# Mutating a minibinder against a bacterial DUF2442 domain

The target's only cysteine lies in a loop rich in phenylalanine, leucine and proline, at the heart of the binding site. The target was a bacterial DUF2442 domain-containing protein, and the binder was an 87-residue helical miniprotein.

Target sequence: MTNKVISITAAEDLGDLRLRLTFSDGVIQEVNFRSFLQHSNHPEIRAFIDAKKFATFALKDGDLMWGDFELCFPIMDLYQNNINHSPVLSVAA

Starting binder sequence: QRADFLLQSYLSVKDKVEKIIANASPEAAEKAQEIFEATFQEFLENFLAELDASSLSSYDDYFLRNREIYKLKSKILETIRELIAKQ

A model of the two together, with the target as the first chain:
Amino acid sequence: MTNKVISITAAEDLGDLRLRLTFSDGVIQEVNFRSFLQHSNHPEIRAFIDAKKFATFALKDGDLMWGDFELCFPIMDLYQNNINHSPVLSVAA
Amino acid sequence: QRADFLLQSYLSVKDKVEKIIANASPEAAEKAQEIFEATFQEFLENFLAELDASSLSSYDDYFLRNREIYKLKSKILETIRELIAKQ
């Protein structure tokens, strides 16, 4: 894994649960959140399908965040445009 | 992977702490680094212990646990900013 620190410098709402994110190194990703939000097992995450609630995104210290930490994605998953990644099992140390 | 995202989170906080303390006195800078390292280490130990007690079944479950690391990041940065403001 790279040691380069990446942050988000701009976020633009494209509608339809999509954001354009500009990263500190100039990379731009258009990330679609619909599939993640629609398929979540957690009602508090699925709630962000609502356009008004989704529009509350903000940048805090270079990270994308909704509300008081109600929804925040690992930044490298956003950077790689890969937020529907299946997790590995729990015991890596 | 879980270990990889924790490393990235650690490095992200470390970078921001270093920027906050760039013009702080050596004593304040050392104190801030100690707070960062101790707080992050304690979180990591508790996080791994809790993760071992449960099974991750999807990215969604992994994502919710990741939310706690972002809360920690914010708490560390806020604490250090307050420390520096008192200097």
């Amino acid at each position: 894994m790279t040691n380069k620190v990446i942050s988000i410098t701009a976020a633009e709402d494209l509608g339809d649960l999509r954001l354009r994110l500009t990263f500190s190194d100039g990379v731009i990703q258009e990330v679609n959140f619909r599939s993640f939000l629609q398929h979540s097992n957690h009602p508090e995450i699925r709630a962000f399908i609502d356009a008004k609630k989704f529009a509350t995104f903000a940048l805090k210290d270079g990270d994308l965040m909704w509300g008081d930490f109600e929804l925040c994605f690992p930044i490298m998953d956003l950077y790689q445009n890969n937020i529907n990644h299946s997790p590995v099992l729990s015991v890596a140390a | 992977q879980r270990a990889d995202f924790l490393l990235q989170s650690y490095l992200s906080v470390k970078d921001k702490v270093e920027k906050i303390i760039a013009n702080a006195s050596p004593e304040a800078a050392e104190k801030a680094q100690e707070i960062f390292e101790a707080t992050f280490q304690e979180f990591l130990e508790n996080f791994l212990a809790e993760l071992d007690a449960s099974s991750l079944s999807s990215y969604d479950d992994y994502f919710l646990r990741n939310r706690e690391i972002y809360k920690l990041k914010s708490k560390i940065l806020e604490t250090i900013r307050e420390l520096i403001a008192k200097q």

All structures and effects on binding came from computational prediction, and none was measured. Binder helix 3 ran across the target's C72 loop, while helix 1 reached toward the target's N-terminus. Each variant was built on the baseline, the best design up to that point. Mutations always refer to the binder, and target residues are marked as such.

## 1. L64S/R67K/Y70W/R81E

In helix 3, L64 rested on target H42 and I45, R67 on target F69, E70 and C72, and R81 formed a salt bridge with target D61. Y70 covered target D63, F69, C72 and P74 and hydrogen-bonded to the backbone of target F73 and I75.

In terms of predicted binding, the variant was a step backward, and it could not be placed reliably on the target. Tryptophan lacks tyrosine's hydroxyl and E81 could repel target D61, but no single cause was isolated.

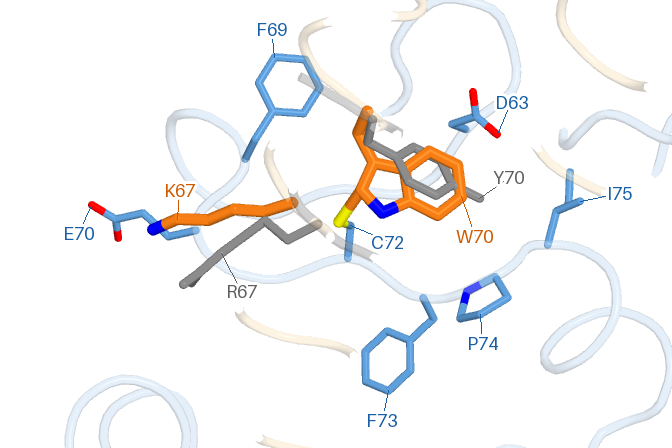
Y70W and R67K near target F69, E70, C72 and F73, with old side chains gray, new ones orange and target residues blue. In every panel, a dashed line is a polar contact in that particular model; only those that persist from model to model count as bonds in the text.

## 2. K16F/D60E

K16, in helix 1, touched target D61 and hydrogen-bonded to its backbone. D60, in helix 3, hydrogen-bonded to target S40, H42 and the N41 backbone.

With K16F/D60E, the modelled association seemed to hold, and the baseline stayed. F16 still touched target D61, and E60 only packed against target H42. A new hydrogen bond from binder K73 to the target D61 backbone may have offset those lost.

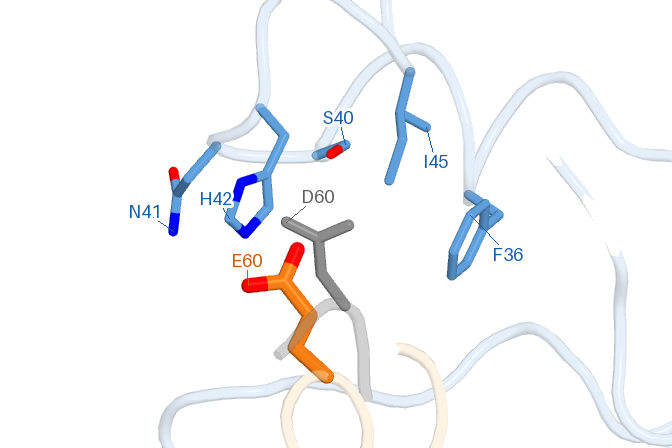
D60E beside target S40, N41 and H42.

## 3. R2W/S54E/Y59T/L64Y

R2 and S54 had no lasting target contacts. Y59, in helix 3, lay against target F36, I83, H85 and P87 and hydrogen-bonded to target D77. L64 sat on target H42 and I45.

The variant showed essentially unchanged predicted binding and was not kept. T59 reached only target F36, while Y64 hydrogen-bonded to target H42 and binder Y62 met target H85. These additions perhaps compensated for the smaller residue at 59.

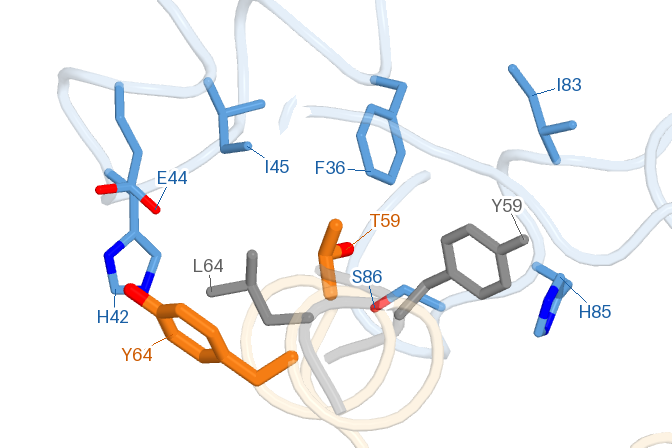
Y59T and L64Y among target F36, H42, I45 and I83.

## 4. D4K/L64Y

D4, in helix 1, grazed target M1, and L64 covered target H42 and I45.

The pair was annotated as affinity-neutral in the prediction and set aside. K4 packed on target M1. Y64 preserved leucine's contacts and hydrogen-bonded to target E44, suggesting room here for a ring with a polar tip.

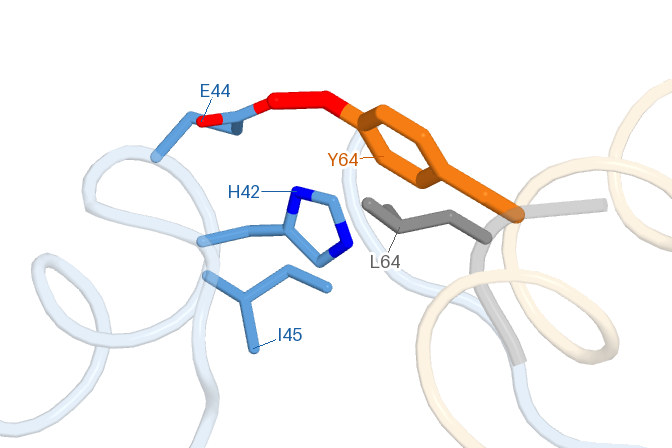
L64Y beside target H42, E44 and I45.

## 5. L56Y/D61S

L56, in the loop before helix 3, brushed target V88. Binder D61 only skimmed target H42.

For computed binding, this was neither a gain nor a loss, so the baseline stood. Neither new residue held a target contact, though binder Y62 met target P74. The original contacts probably contributed little.

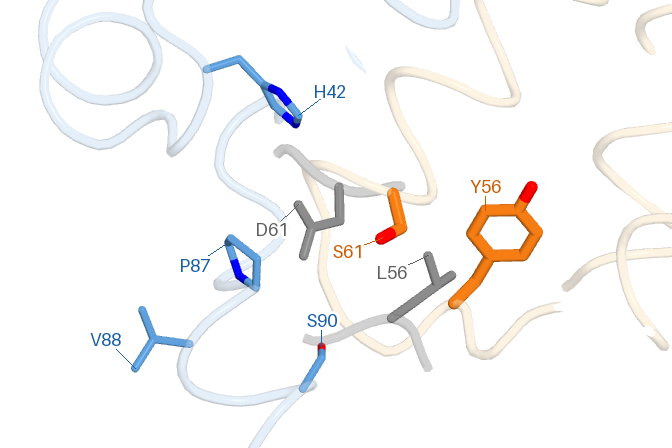
L56Y and D61S with target H42, P87, V88 and S90.

## 6. K14Q/F63L

K14, in helix 1, made no regular target contact. F63, in helix 3, sat in a hydrophobic patch of target F36, I45, L71, C72, F73 and P74.

With K14Q/F63L, the predicted association seemed to improve, and this became the baseline. L63 touched just target F36, F73 and P74, while binder Y59 gained target F73. Binder N66 left target P74, and Y70 lost its bond to target I75. The smaller leucine may have let the helix settle better, although its effect was not separated from that of K14Q.

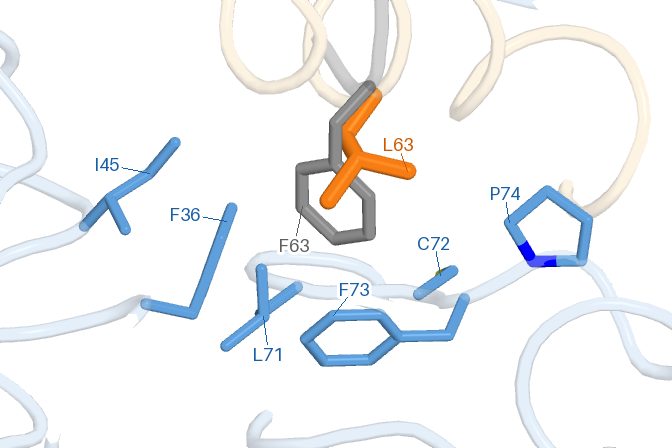
F63L against target F36, I45, F73 and P74.

## 7. L11F/L56K/Y59N/L64I

L11 and L56 grazed target V5 and S90, respectively. Y59 packed against target F36, F73, I83 and L89 and hydrogen-bonded to target D77. L64 touched target H42, E44 and I45.

The variant showed poorer predicted binding and was dropped. N59 touched only target P87, I64 lost target E44, and F11 and K56 added little. Lost aromatic packing may have mattered, but threonine had been tolerated at 59 in another combination.

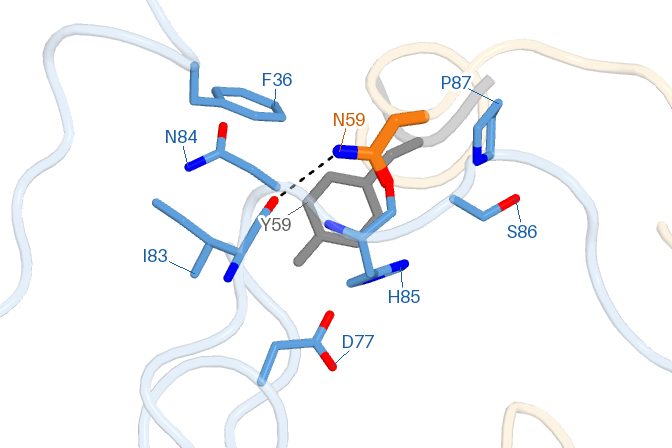
Y59N near target F36, D77, I83 and P87.

## 8. S12V/L56F/R67S/R81Y

S12 and L56 had glancing contacts with target V5 and S90. R67 hydrogen-bonded to the target E70 backbone, and R81 paired with target D61.

The computed annotation was strongly affinity-reducing. V12 packed on target V5, F56 found no partner, and S67 bonded to the target C72 backbone. Y81 hardly reached target D61, and binder Y70 lost its bond to target F73. Removing both arginines from an acidic surface was a plausible cause.

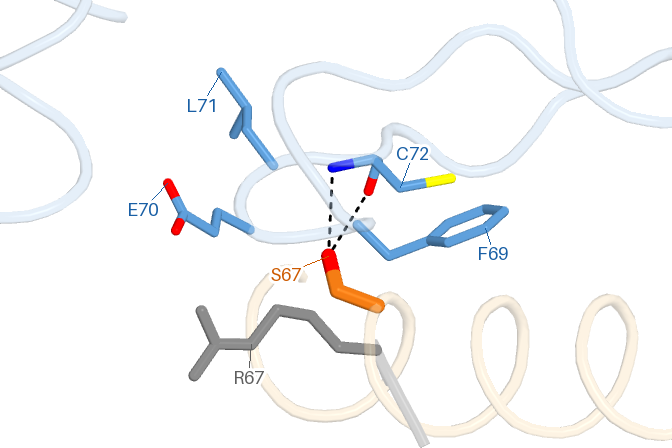
R67S beside target F69, E70, L71 and C72.

## 9. L11A/D15H/L56P/L64E

In helix 1, L11 brushed target V5 and D15 packed against it. L56 skimmed target S90, and L64 lay over target H42, E44 and I45.

In terms of modelled binding, the variant fell behind the baseline. A11 and H15 retained similar contacts and P56 had none, while E64 only grazed target H42. A carboxylate probably suited neither nonpolar target I45 nor acidic target E44.

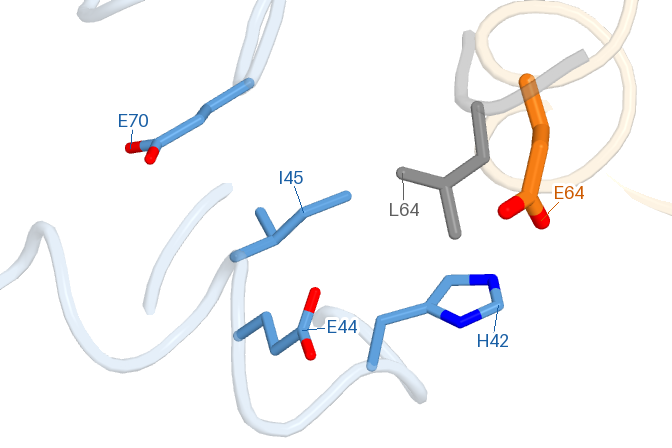
L64E near target H42, E44 and I45.

## 10. F5A/L64F/Y70S/L77A

F5, in helix 1, touched target P74, L64 the target H42 patch, and L77 target D61. Y70 packed on target D63, F69 and C72 and bonded to the target F73 backbone.

With these mutations, the predicted association deteriorated sharply, leaving no trustworthy binding pose. Shrinking F5, Y70 and L77 together probably removed too much packing surface.

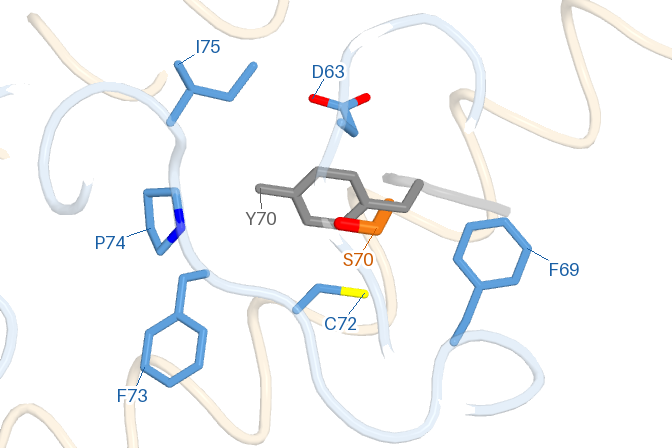
Y70S beside target D63, F69, C72 and F73.

## 11. L64N/K71Y

L64 covered target H42, E44 and I45, and K71, further along helix 3, leaned on target F69.

The variant showed much poorer predicted binding, with no dependable placement. A short polar residue may have left target I45 uncovered, or tyrosine may have crowded target F69.

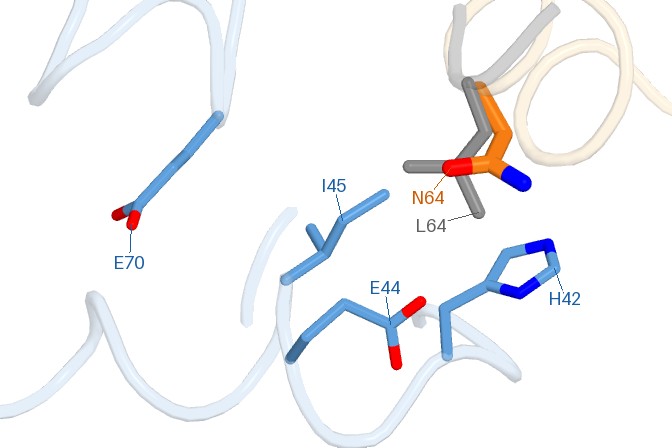
L64N near target H42, E44 and I45.

## 12. Q8R/N66D/E78K/Q87N

Q8, in helix 1, lightly touched target I75 and M76. N66 and E78, in helix 3, and terminal Q87 had no persistent target contacts.

The set was annotated as affinity-enhancing in the model and became the baseline. R8 packed against target M76, and the other new residues stayed clear of the target. Arginine's long chain may have covered the methionine better, but the credit belonged to the whole set.

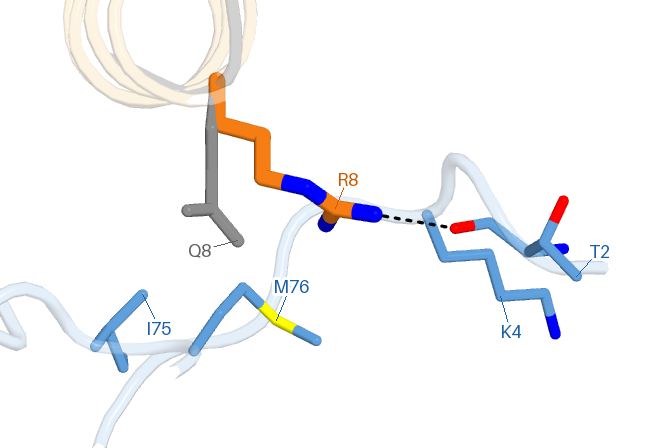
Q8R beside target K4, I75 and M76.

## 13. R2A/L63F/R67Q/Y70K

R2 grazed target A93, and L63 packed on target F36, F73 and P74. R67 now formed a salt bridge with target E44 besides bonding to the target E70 backbone. Y70 lay along the target C72 loop.

For predicted binding, this was a large step backward. Q67 kept the backbone bond but lost the salt bridge, F63 added target I45, and K70 retained tyrosine's contacts. Binder F5 lost target P74, and Y59 lost packing on target F73 and D77. The missing charge pair and looser neighboring packing may both have contributed.

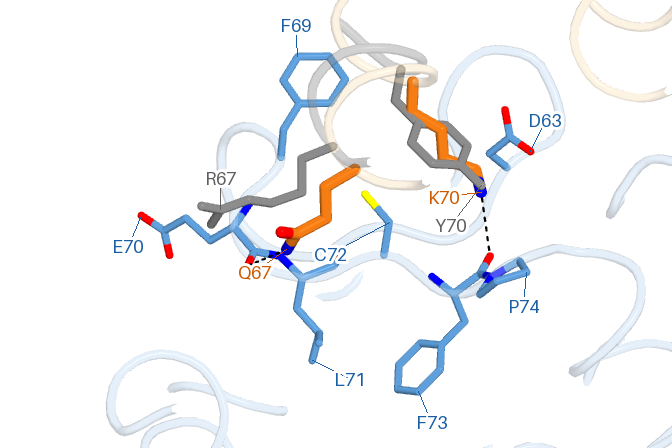
Y70K and R67Q along target F69, E70, C72 and F73.

## 14. L64S/K73Y

L64 rested on target H42, E44 and I45. K73, in helix 3, formed a salt bridge with target D63 and bonded to the target D61 backbone.

With L64S/K73Y, the modelled association weakened greatly, and no reliable pose emerged. Serine offers little nonpolar surface and tyrosine cannot form the salt bridge, so either could have been responsible.

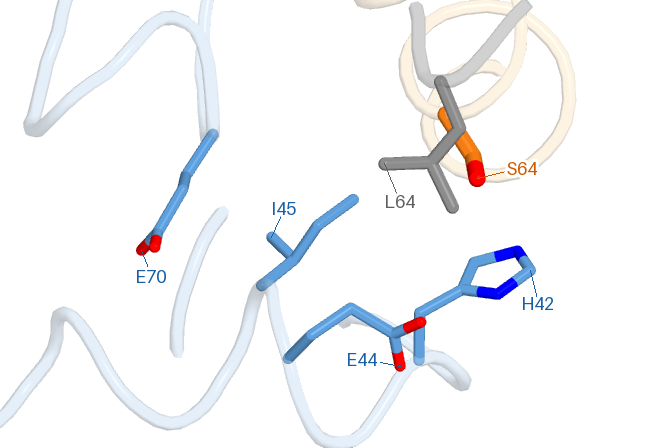
L64S near target H42, E44 and I45.

## 15. K16F/D60E

This pair returned on the newer baseline, where K16 touched target D61. D60 packed on target F36, S40 and H42 and hydrogen-bonded to target S40 and N41.

The variant again showed unchanged predicted binding and was not adopted. F16 stayed on target D61. E60 lost the hydrogen bonds but packed on target F36, H42 and I45, suggesting that those bonds were replaceable.

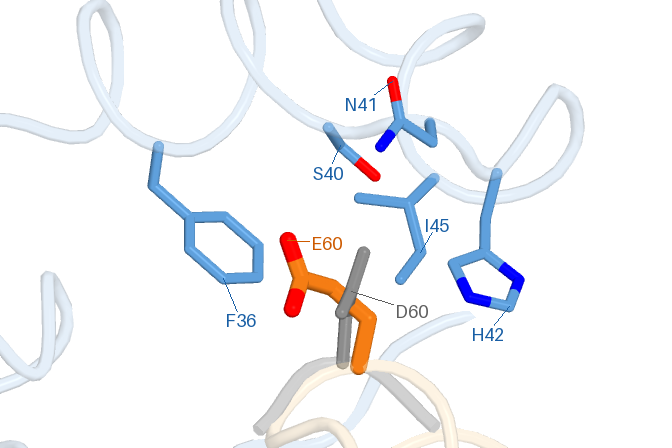
D60E among target F36, S40, H42 and I45.

## 16. Q1T/R8Q/D15E/L77N

Q1 brushed target A93. R8, D15 and L77 packed on target M76, V5 and D61, respectively.

The predicted annotation was strongly affinity-reducing. Q8 traded target M76 for a bond to the target K4 backbone, while E15 and N77 only grazed their partners. Binder K73 also lost target D61. Packing apparently loosened along both helices at once.

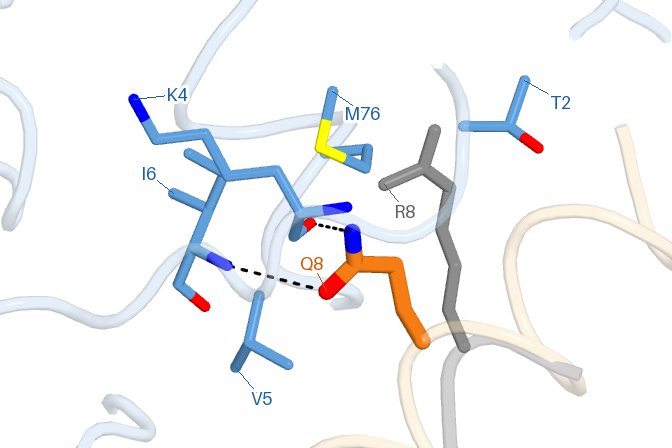
R8Q near target K4, V5 and M76.

## 17. D60E/Y70K

D60 hydrogen-bonded to target S40 and N41. Y70 covered target D63, F69 and C72 and bonded to the target F73 backbone.

In terms of computed binding, the pair was a step down. Both replacements kept these contacts, but binder F5, Y59 and D61 lost contacts with target P74, F73 and H42, respectively, while others formed nearby. Since D60E had been tolerated alongside K16F, Y70K was the likelier cause. A flexible lysine may fill this spot less well than a ring.

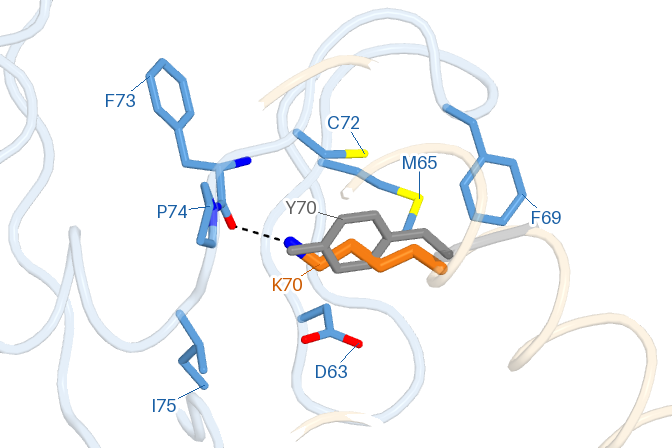
Y70K beside target D63, F69, C72 and F73.

## 18. D15E/D61I/R67W/K71R

D15 touched target V5, binder D61 hydrogen-bonded to target H42, and K71 lay on target F69. R67 engaged target E44 and the E70 backbone.

With these mutations, the predicted association fell off steeply, and the pose became uncertain. Bulky, uncharged W67 was a plausible cause, though I61 also gave up hydrogen-bonding ability.

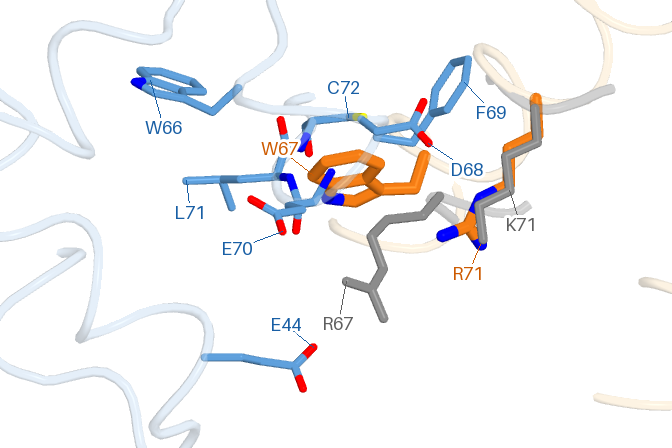
R67W and K71R, laid onto the baseline's pose, near target E44, F69 and E70.

## 19. R65L/E68Q

R65 and E68, both in helix 3, had no sustained contact with the target.

The variant showed better predicted binding and became the baseline. Neither new residue engaged the target, and binder R67 lost its packing on target E70. The contacts did not explain the gain.

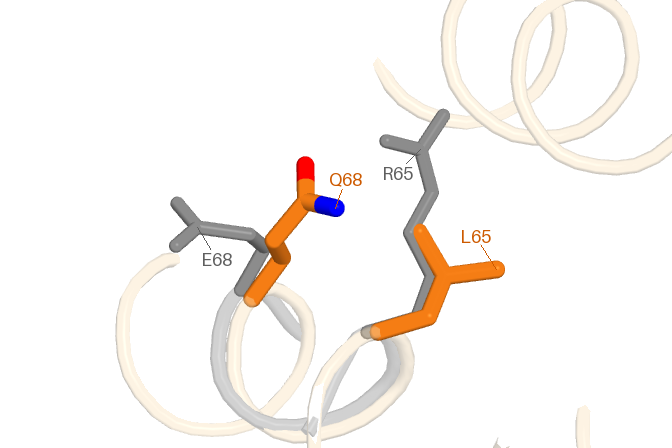
R65L and E68Q, with no target residue close enough to be drawn.

## The best design and what the target wants

Variant 19 was the best overall, carrying Q8R/K14Q/F63L/R65L/N66D/E68Q/E78K/Q87N. Its interface was confidently modelled, and its predicted binding was far better than the starting design's.

Final binder sequence: QRADFLLRSYLSVQDKVEKIIANASPEAAEKAQEIFEATFQEFLENFLAELDASSLSSYDDYLLLDRQIYKLKSKILKTIRELIAKN

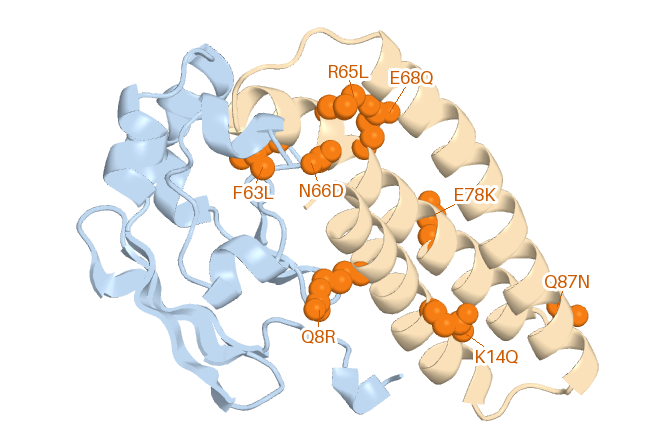
The final complex, with the target pale blue, the binder pale orange and side chains that differ from the start as orange spheres.

Helix 3 carried most of the interface, and because mutations came in groups, its preferences remain inferences. The predictions favored leucine at 63 against target F36, F73 and P74, and tyrosine at 70 along the target C72 loop. Position 64 suited leucine, or tyrosine, over target H42 and I45. Tyrosine at 59 and aspartate at 60 persisted, although threonine and glutamate, respectively, were tolerated.

Around that core, the predictions favored positive side chains facing the target's acids: R67 with target E44, K73 with target D63, and R81 with target D61. Further packing came from F5 on target P74, R8 on target M76, D15 on target V5, K71 on target F69 and L77 on target D61.

They argued against short polar or acidic residues at 64, replacing Y70, shrinking L77 and removing those positive charges. Every variant that altered R67 or Y70 was predicted to bind worse.